Mutating a nanobody against an Exiguobacterium NAD(P)-binding domain-containing protein

Target: MRLLERLLEDGHDVRLLSRREVEPRDRLMVIIGDATDADAIAETVKSADVVMSALGTDKQDVLSRFTPLIISTMQAAGITRILTVGTAGILQAHDSDHYRFETRESKRSMTTAAEDHARAYELLDASPLDYTIVCPTQLIEDASVGNIVITADVLGTQNSGPISRDDVAELVIQAWENNSYRRHRVGITTES

Starting nanobody, numbered sequentially along the chain: QVQLQESGGGSVQPGGSLTLSCAASGYNRLIQGNGWFRQAPGKENEGVAAIGVRDGSTTYADSVKGRFTISRDNAKDTVYLRMNSLKPEDTAIYYCASSLALRFSARTFDYWGQGTQVTVSS

Predicted complex (target, then binder):
Amino acid sequence: MRLLERLLEDGHDVRLLSRREVEPRDRLMVIIGDATDADAIAETVKSADVVMSALGTDKQDVLSRFTPLIISTMQAAGITRILTVGTAGILQAHDSDHYRFETRESKRSMTTAAEDHARAYELLDASPLDYTIVCPTQLIEDASVGNIVITADVLGTQNSGPISRDDVAELVIQAWENNSYRRHRVGITTES
Amino acid sequence: QVQLQESGGGSVQPGGSLTLSCAASGYNRLIQGNGWFRQAPGKENEGVAAIGVRDGSTTYADSVKGRFTISRDNAKDTVYLRMNSLKPEDTAIYYCASSLALRFSARTFDYWGQGTQVTVSS
Repeated sequence: MRLLERLLEDGHDVRLLSRREVEPRDRLMVIIGDATDADAIAETVKSADVVMSALGTDKQDVLSRFTPLIISTMQAAGITRILTVGTAGILQAHDSDHYRFETRESKRSMTTAAEDHARAYELLDASPLDYTIVCPTQLIEDASVGNIVITADVLGTQNSGPISRDDVAELVIQAWENNSYRRHRVGITTES
Repeated sequence: QVQLQESGGGSVQPGGSLTLSCAASGYNRLIQGNGWFRQAPGKENEGVAAIGVRDGSTTYADSVKGRFTISRDNAKDTVYLRMNSLKPEDTAIYYCASSLALRFSARTFDYWGQGTQVTVSS
């Protein structure tokens, strides 16, 4: 929702795919549907300049099912720019070409969520789309504490901490505005 | 969106000094690095100095080492370029820039100011 609020405040026209009804707002068109419903996706993407997704994993495969659909829909519509929110677990590990979630750099014991995100990344990278995947560490509602570290493809510190949802949403916006990090994962975290 | 505004340009005699300032406004807490660039008449834009926000590390073009100092005031979100021992070849439009990433390769900066003229002549 932080991303939606910012886009509307900036005066953009937004088409939002949602499973639930959303309060009516100026410049907002809500498409009720599921992220795995190709017709709902096509209606949402119609005439868009950019696609943004903060879709989370169901810790199974929702991103793996959604990602091929959004890729094919965007290609058919001639839309090339997509920005998504992933997880720090799918960044490249410092000492290898493995994902962080596959190494001791990550303290997560459960990998099913990270595996769904990794599959989505692999599908996007195999596509011709101009993707950016913003990969945060633990999200918090409060303001970030410490220095914010932003790094292409890797997590830029070993002393990472939580990152605010506002800073993650703002990175998505600024990366879009500057056409930055095209075809990259982007780690965002704090360092105390 | 980040906006950058340079100030402090002007005319000075050879051997003189100037300090340029670059004030940032907007959502600038994501900025990872700052730089100064310059473009002299008939020449390509060249990097002058850069500073990392996180670690304060600095890099300078060989032509300005020992004469120019880049610094940053985090409380004011302002970057400075102190220029000493100015030479006529330092005459250029100077641009402040900032980046969402300070990477190890030649990364282009994301936000740019409008530029401020520095003229060194007798």

All structures and effects here are computed, not measured, with each outcome drawn from comparing predicted interfaces.

Problem. Does binding survive Y27E + R103Y intact?

Solution. No, it is predicted to weaken. In the starting design, our first parent, CDR1 residue Y27 lies against a target helix. It hydrogen-bonds to target D167, rests against E170 and bonds to Q174 through its backbone. R103, in CDR3, has no lasting contact. The mutant cannot be placed reliably, so its contacts are unknown, but a glutamate would plausibly be repelled by the target's acidic D167 and E170.

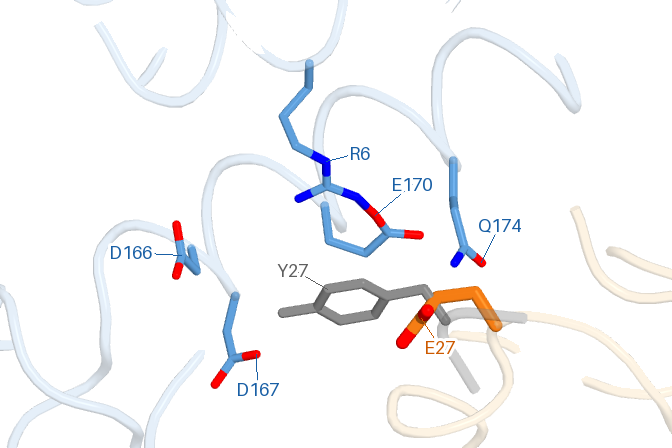
Y27E near target R6, D167, E170 and Q174, with the old side chain gray, the new one orange and target residues blue. Each close-up shows one of several predicted models, with close polar atoms joined by dashes; some don't hold up in repeat predictions, and the text doesn't count them.

Problem. Is the L30R + R103K mutant an improvement over the parent?

Solution. No, it is a large predicted step backward, with no dependable pose. CDR1 residue L30 normally nestles between a target strand (I148, I150) and helix (D167, E170, L171). Arginine brings a long, charged side chain to this largely hydrophobic spot. That seems more disruptive than exchanging one positive residue for another at 103, although neither mutation is tested alone.

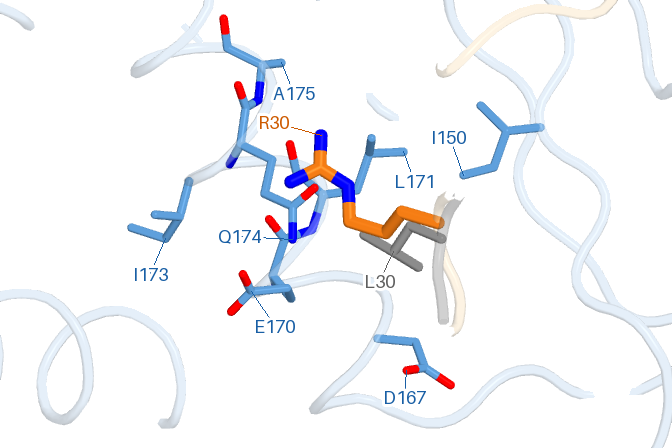
L30R, laid onto the parent's pose, near target I150, D167, E170 and L171.

Problem. Should we expect R54N + L102A to boost binding?

Solution. Yes, the model predicts a boost. CDR2 residue R54 touches target V149, bonds to the G156 backbone and forms a salt bridge with E191. The shorter N54 gives these up, instead meeting N147 and hydrogen-bonding to the I148 backbone. In CDR3, L102 has no stable contact, while A102 grazes target I150. Binder L100 loses its packing against target Y181. Smaller side chains may sit more easily along the target strand, but the credit cannot be divided. This mutant becomes the parent.

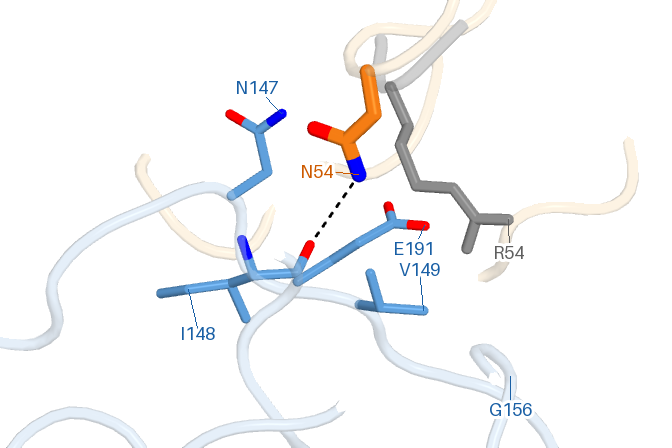
R54N with target N147, I148, V149, G156 and E191.

Problem. Is Y27K + D110Q expected to increase affinity for the target?

Solution. No, a decrease is expected. K27 keeps the contacts with target E170 and Q174, but loses the hydrogen bond to D167 and brings its positive charge close to target R6. A nearby acidic patch, it seems, does not guarantee a welcome for lysine. In CDR3, Q110 still touches target N178 but lacks the hydrogen bond that D110 makes to S180. Either loss could matter.

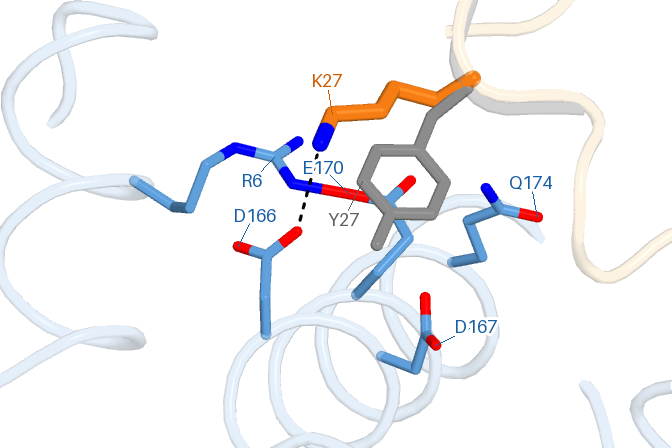
Y27K with target R6, D167, E170 and Q174.

Problem. Is binding preserved in the Y27H + L100H mutant?

Solution. No, predicted binding is greatly reduced, and the model settles on no clear arrangement. Histidine has a ring, but is probably too short to reproduce the bond from Y27 to target D167. CDR3 residue L100 leans on target Q174 and bonds to Y181 through its backbone, and histidine replaces its greasy side chain with a polar one. Both are plausible costs.

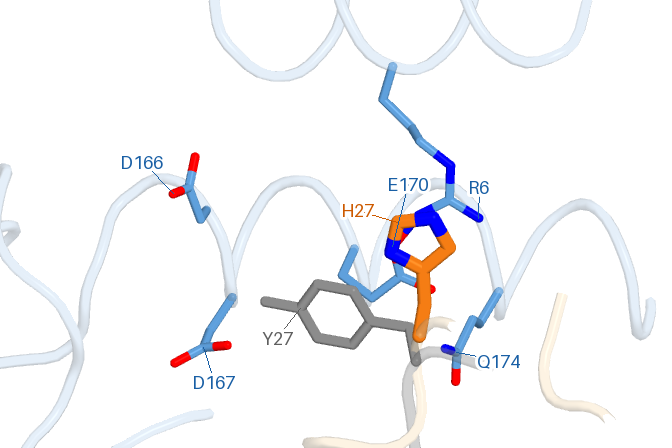
Y27H beside target D167, E170 and Q174.

Problem. Does binding survive Y27W + Y111H intact?

Solution. No, it weakens sharply in the prediction, leaving the pose uncertain. Tryptophan is bulkier than Y27 and lacks a hydroxyl to offer target D167. CDR3 residue Y111 hydrogen-bonds to target Q174 and N178, and histidine may not reach them. With both tyrosines changed, we cannot assign the loss to either.

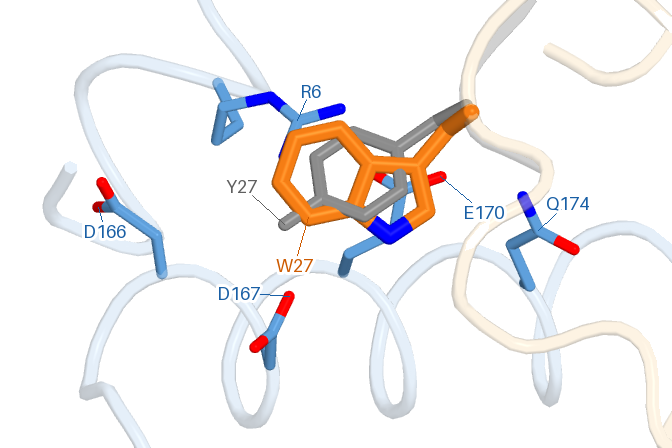
Y27W beside target D167, E170 and Q174.

Problem. Is the R103Q + S105R mutant an improvement over the parent?

Solution. Yes, a large predicted improvement. Where R103 has no settled partner, Q103 lies against target T151 and A152 and hydrogen-bonds to the A152 backbone. Its neighbours engage too: binder A101 touches target Y181 and bonds to it through its own backbone, and A102 forms a backbone-to-backbone hydrogen bond with target I150. Position 105 has no persistent contact before or after.

A neutral amide appears to help CDR3 settle along the strand, though R105 could contribute indirectly. Both mutations pass into the new parent.

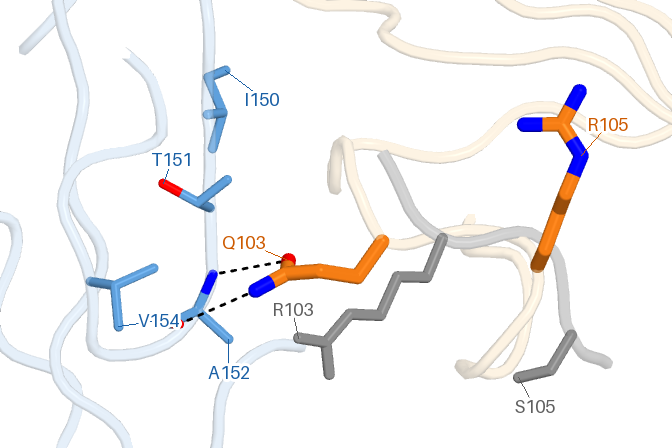
R103Q + S105R with target I150, T151, A152 and V154.

Problem. Should we expect L30F + Q103R to boost binding?

Solution. No, expect a steep decline, with no trustworthy pose. Phenylalanine is hydrophobic like L30, but its rigid ring may not fit among target I148, I150 and L171. Q103R removes the amide that meets target A152 and restores a residue that had no regular contact there earlier.

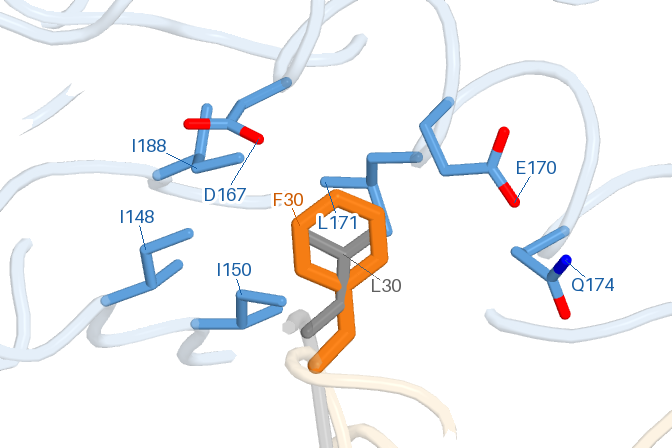
L30F among target I148, I150, D167, E170 and L171.

Problem. Is R29Q + Q103W expected to increase affinity?

Solution. No, a large decrease is expected, and the binder's placement becomes unreliable. CDR1 residue R29 touches target I148 and forms a salt bridge with D167, which neutral glutamine cannot make. Tryptophan at 103 puts a bulky ring where a slender amide meets target T151 and A152. Lost charge pairing, crowding or both could be responsible.

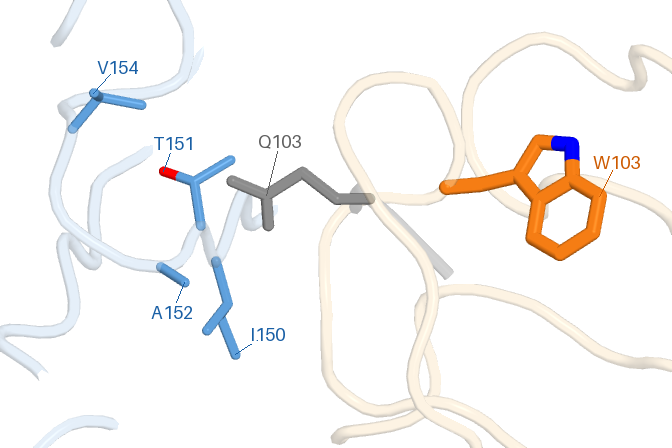
Q103W, laid onto the parent's pose, near target I150, T151 and A152.

Problem. Is binding preserved in the L30I + Y111F mutant?

Solution. No, it is predicted to fall heavily, with no convincing complex. Both mutations look mild. However, isoleucine branches closer to the backbone than leucine and may fit poorly against target I148, I150 and L171, while phenylalanine lacks the hydroxyl that Y111 can offer Q174 and N178. Without a pose, the size of the drop remains unexplained.

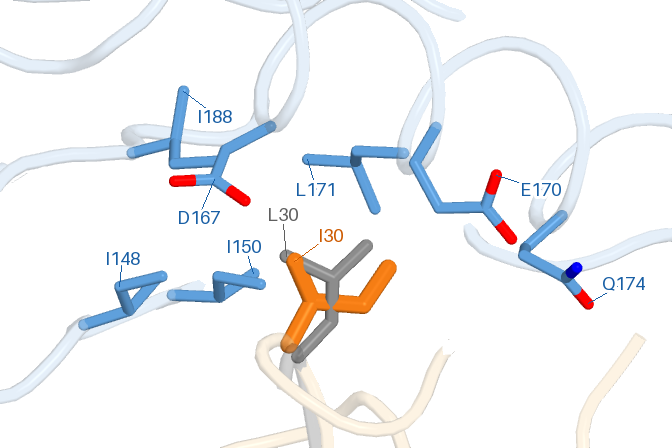
L30I among target I148, I150, D167, E170 and L171.

Problem. Does binding survive Y27F + L30A intact?

Solution. No, the model has it weakening severely and cannot place the binder with confidence. F27 keeps the ring but has no hydroxyl for target D167. A30 would leave much of leucine's space between strand and helix empty. Trimming both probably undermines the hold of CDR1.

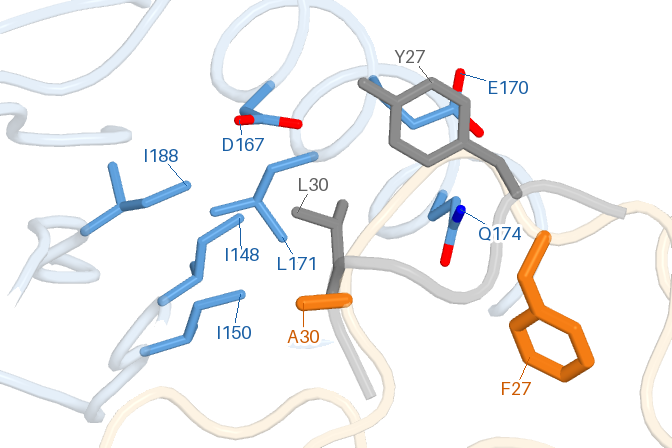
Y27F + L30A, laid onto the parent's pose, near target I148, I150, D167, E170 and L171.

Problem. Is the R29L + A101V mutant an improvement over the parent?

Solution. No, it is predicted to be a long step backward, and its pose is unresolved. Leucine at 29 cannot form the salt bridge with target D167. Valine enlarges CDR3 residue A101, which sits against target Y181. Since R29Q also appears in a much weaker mutant, suspicion falls on the lost arginine, though this pair cannot prove it.

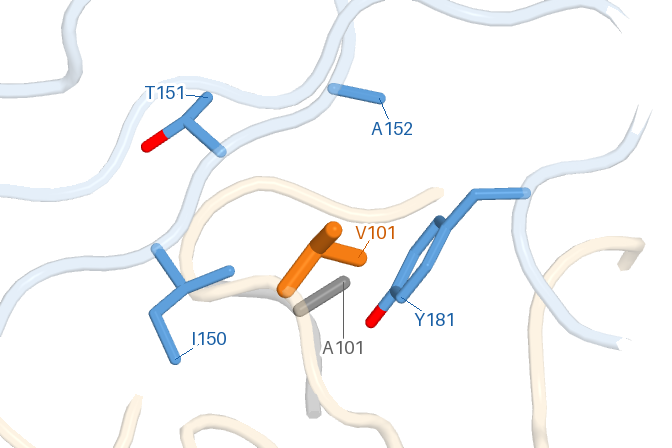
A101V near target I150, T151, A152 and Y181.

Problem. Should we expect Y27N + Y111D to boost binding?

Solution. No, expect a large decline. N27 retains the contacts with target E170 and Q174, but no longer bonds to D167. D111 only brushes target N178, losing tyrosine's hydrogen bonds to Q174 and N178. Elsewhere, binder R29 loses touch with target I148, and binder R107 with target Y181. The missing D167 bond recalls Y27K, though the new negative charge at 111 may also hurt.

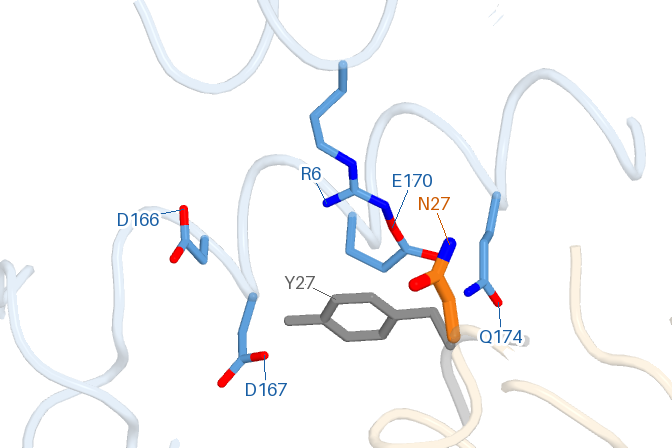
Y27N with target D167, E170 and Q174.

Problem. Is A101V + Y111S expected to increase affinity?

Solution. Yes, an increase is expected. V101 loses alanine's backbone bond to target Y181, but extends its packing from Y181 to I150 and T151. S111 only skims target N178, giving up tyrosine's hydrogen bonds. Binder Q1 gains a hydrogen bond to target E177, R29 shifts its packing from I148 to D167, and L100 trades its backbone bond to Y181 for packing against it.

Fuller hydrophobic packing plausibly outweighs the lost bonds. So valine can be accommodated, which points further toward R29L in the earlier pairing, and Y111 is dispensable in this setting. This mutant becomes the parent.

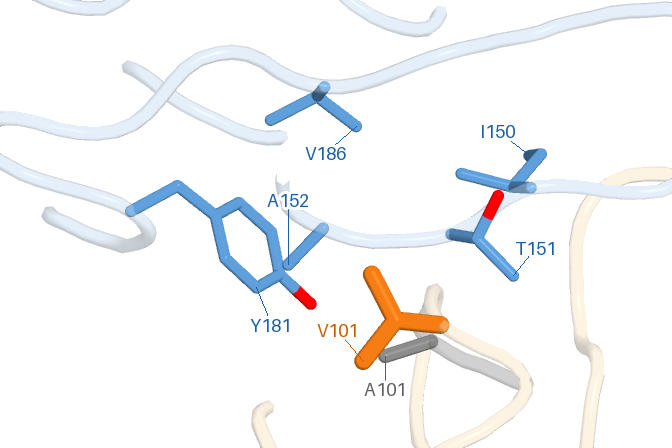
A101V with target I150, T151, Y181 and V186.

Problem. Is binding preserved in the N54S + D110A mutant?

Solution. No, the prediction shows it much reduced. S54 loses the hydrogen bond to the target I148 backbone and only grazes N147. In this parent, D110 touches target N178 and Y181 and hydrogen-bonds to S180 and Y181, whereas A110 keeps just the N178 contact. Binder L100 regains its backbone bond to Y181, which apparently cannot make up for the polar contacts lost in CDR2 and CDR3.

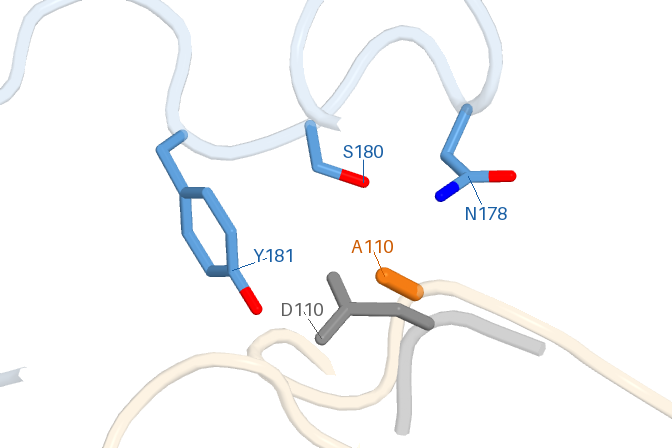
D110A with target N178, S180 and Y181.

Problem. Does binding survive Y27K + R107F intact?

Solution. No, it is predicted to weaken greatly. K27 again loses the bond to target D167 and sits against the like-charged R6. CDR3 residue R107 forms a salt bridge with target D153, while F107 finds no lasting partner. Binder Q1, L30 and N54 lose contacts with target E170, D167 and N147, respectively, although R29 regains I148 and L100 its backbone bond to Y181. Worse charge matching at both mutated sites is a likely cause.

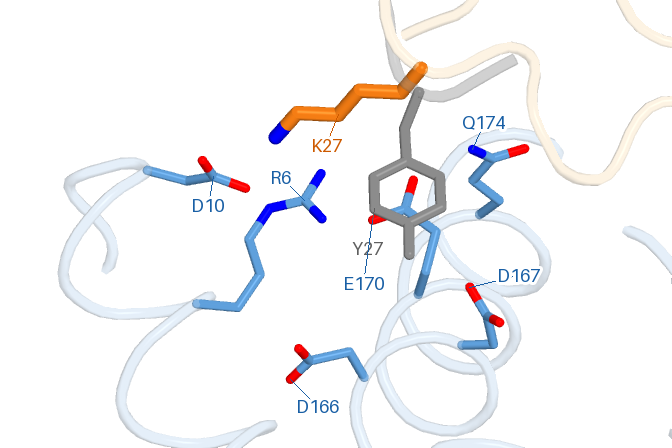
Y27K with target R6, D10, D167, E170 and Q174.

The best design carries R54N + A101V + L102A + R103Q + S105R + Y111S. Its interface is modelled with confidence, and it is predicted to bind far better than the start.

Final sequence: QVQLQESGGGSVQPGGSLTLSCAASGYNRLIQGNGWFRQAPGKENEGVAAIGVNDGSTTYADSVKGRFTISRDNAKDTVYLRMNSLKPEDTAIYYCASSLVAQFRARTFDSWGQGTQVTVSS

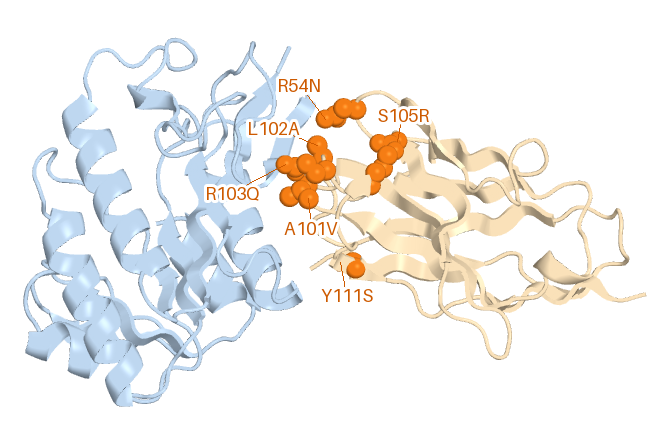
The final complex, with the target pale blue, the binder pale orange and side chains that differ from the start as orange spheres.

What does this target want from a binder? Because mutations come in pairs, each preference is an inference. In CDR1, the predictions favor Y27 and R29 to engage target D167, and L30 to fill the hydrophobic space by I148, I150 and L171. Every mutant that alters one of these fares worse. Binder Q32, never varied, bonds to the backbone of target I148 and I150.

Along that target strand, the predictions favor modest, uncharged side chains: amides at binder 54 and 103 for the backbone of I148 and A152, valine at 101 against I150, T151 and Y181, and alanine at 102, whose backbone pairs with I150. Nearby, they favor binder L100 against target Q174 and Y181, D110 bonding to S180 and Y181, and R107 opposite D153. Binder 111 can be small.

The predictions argue against either charge at binder 27, which lies between target R6 and an acidic patch. They also discourage reshaping L30, removing the charges at 29, 107 or 110, and placing bulky or positive residues at 103.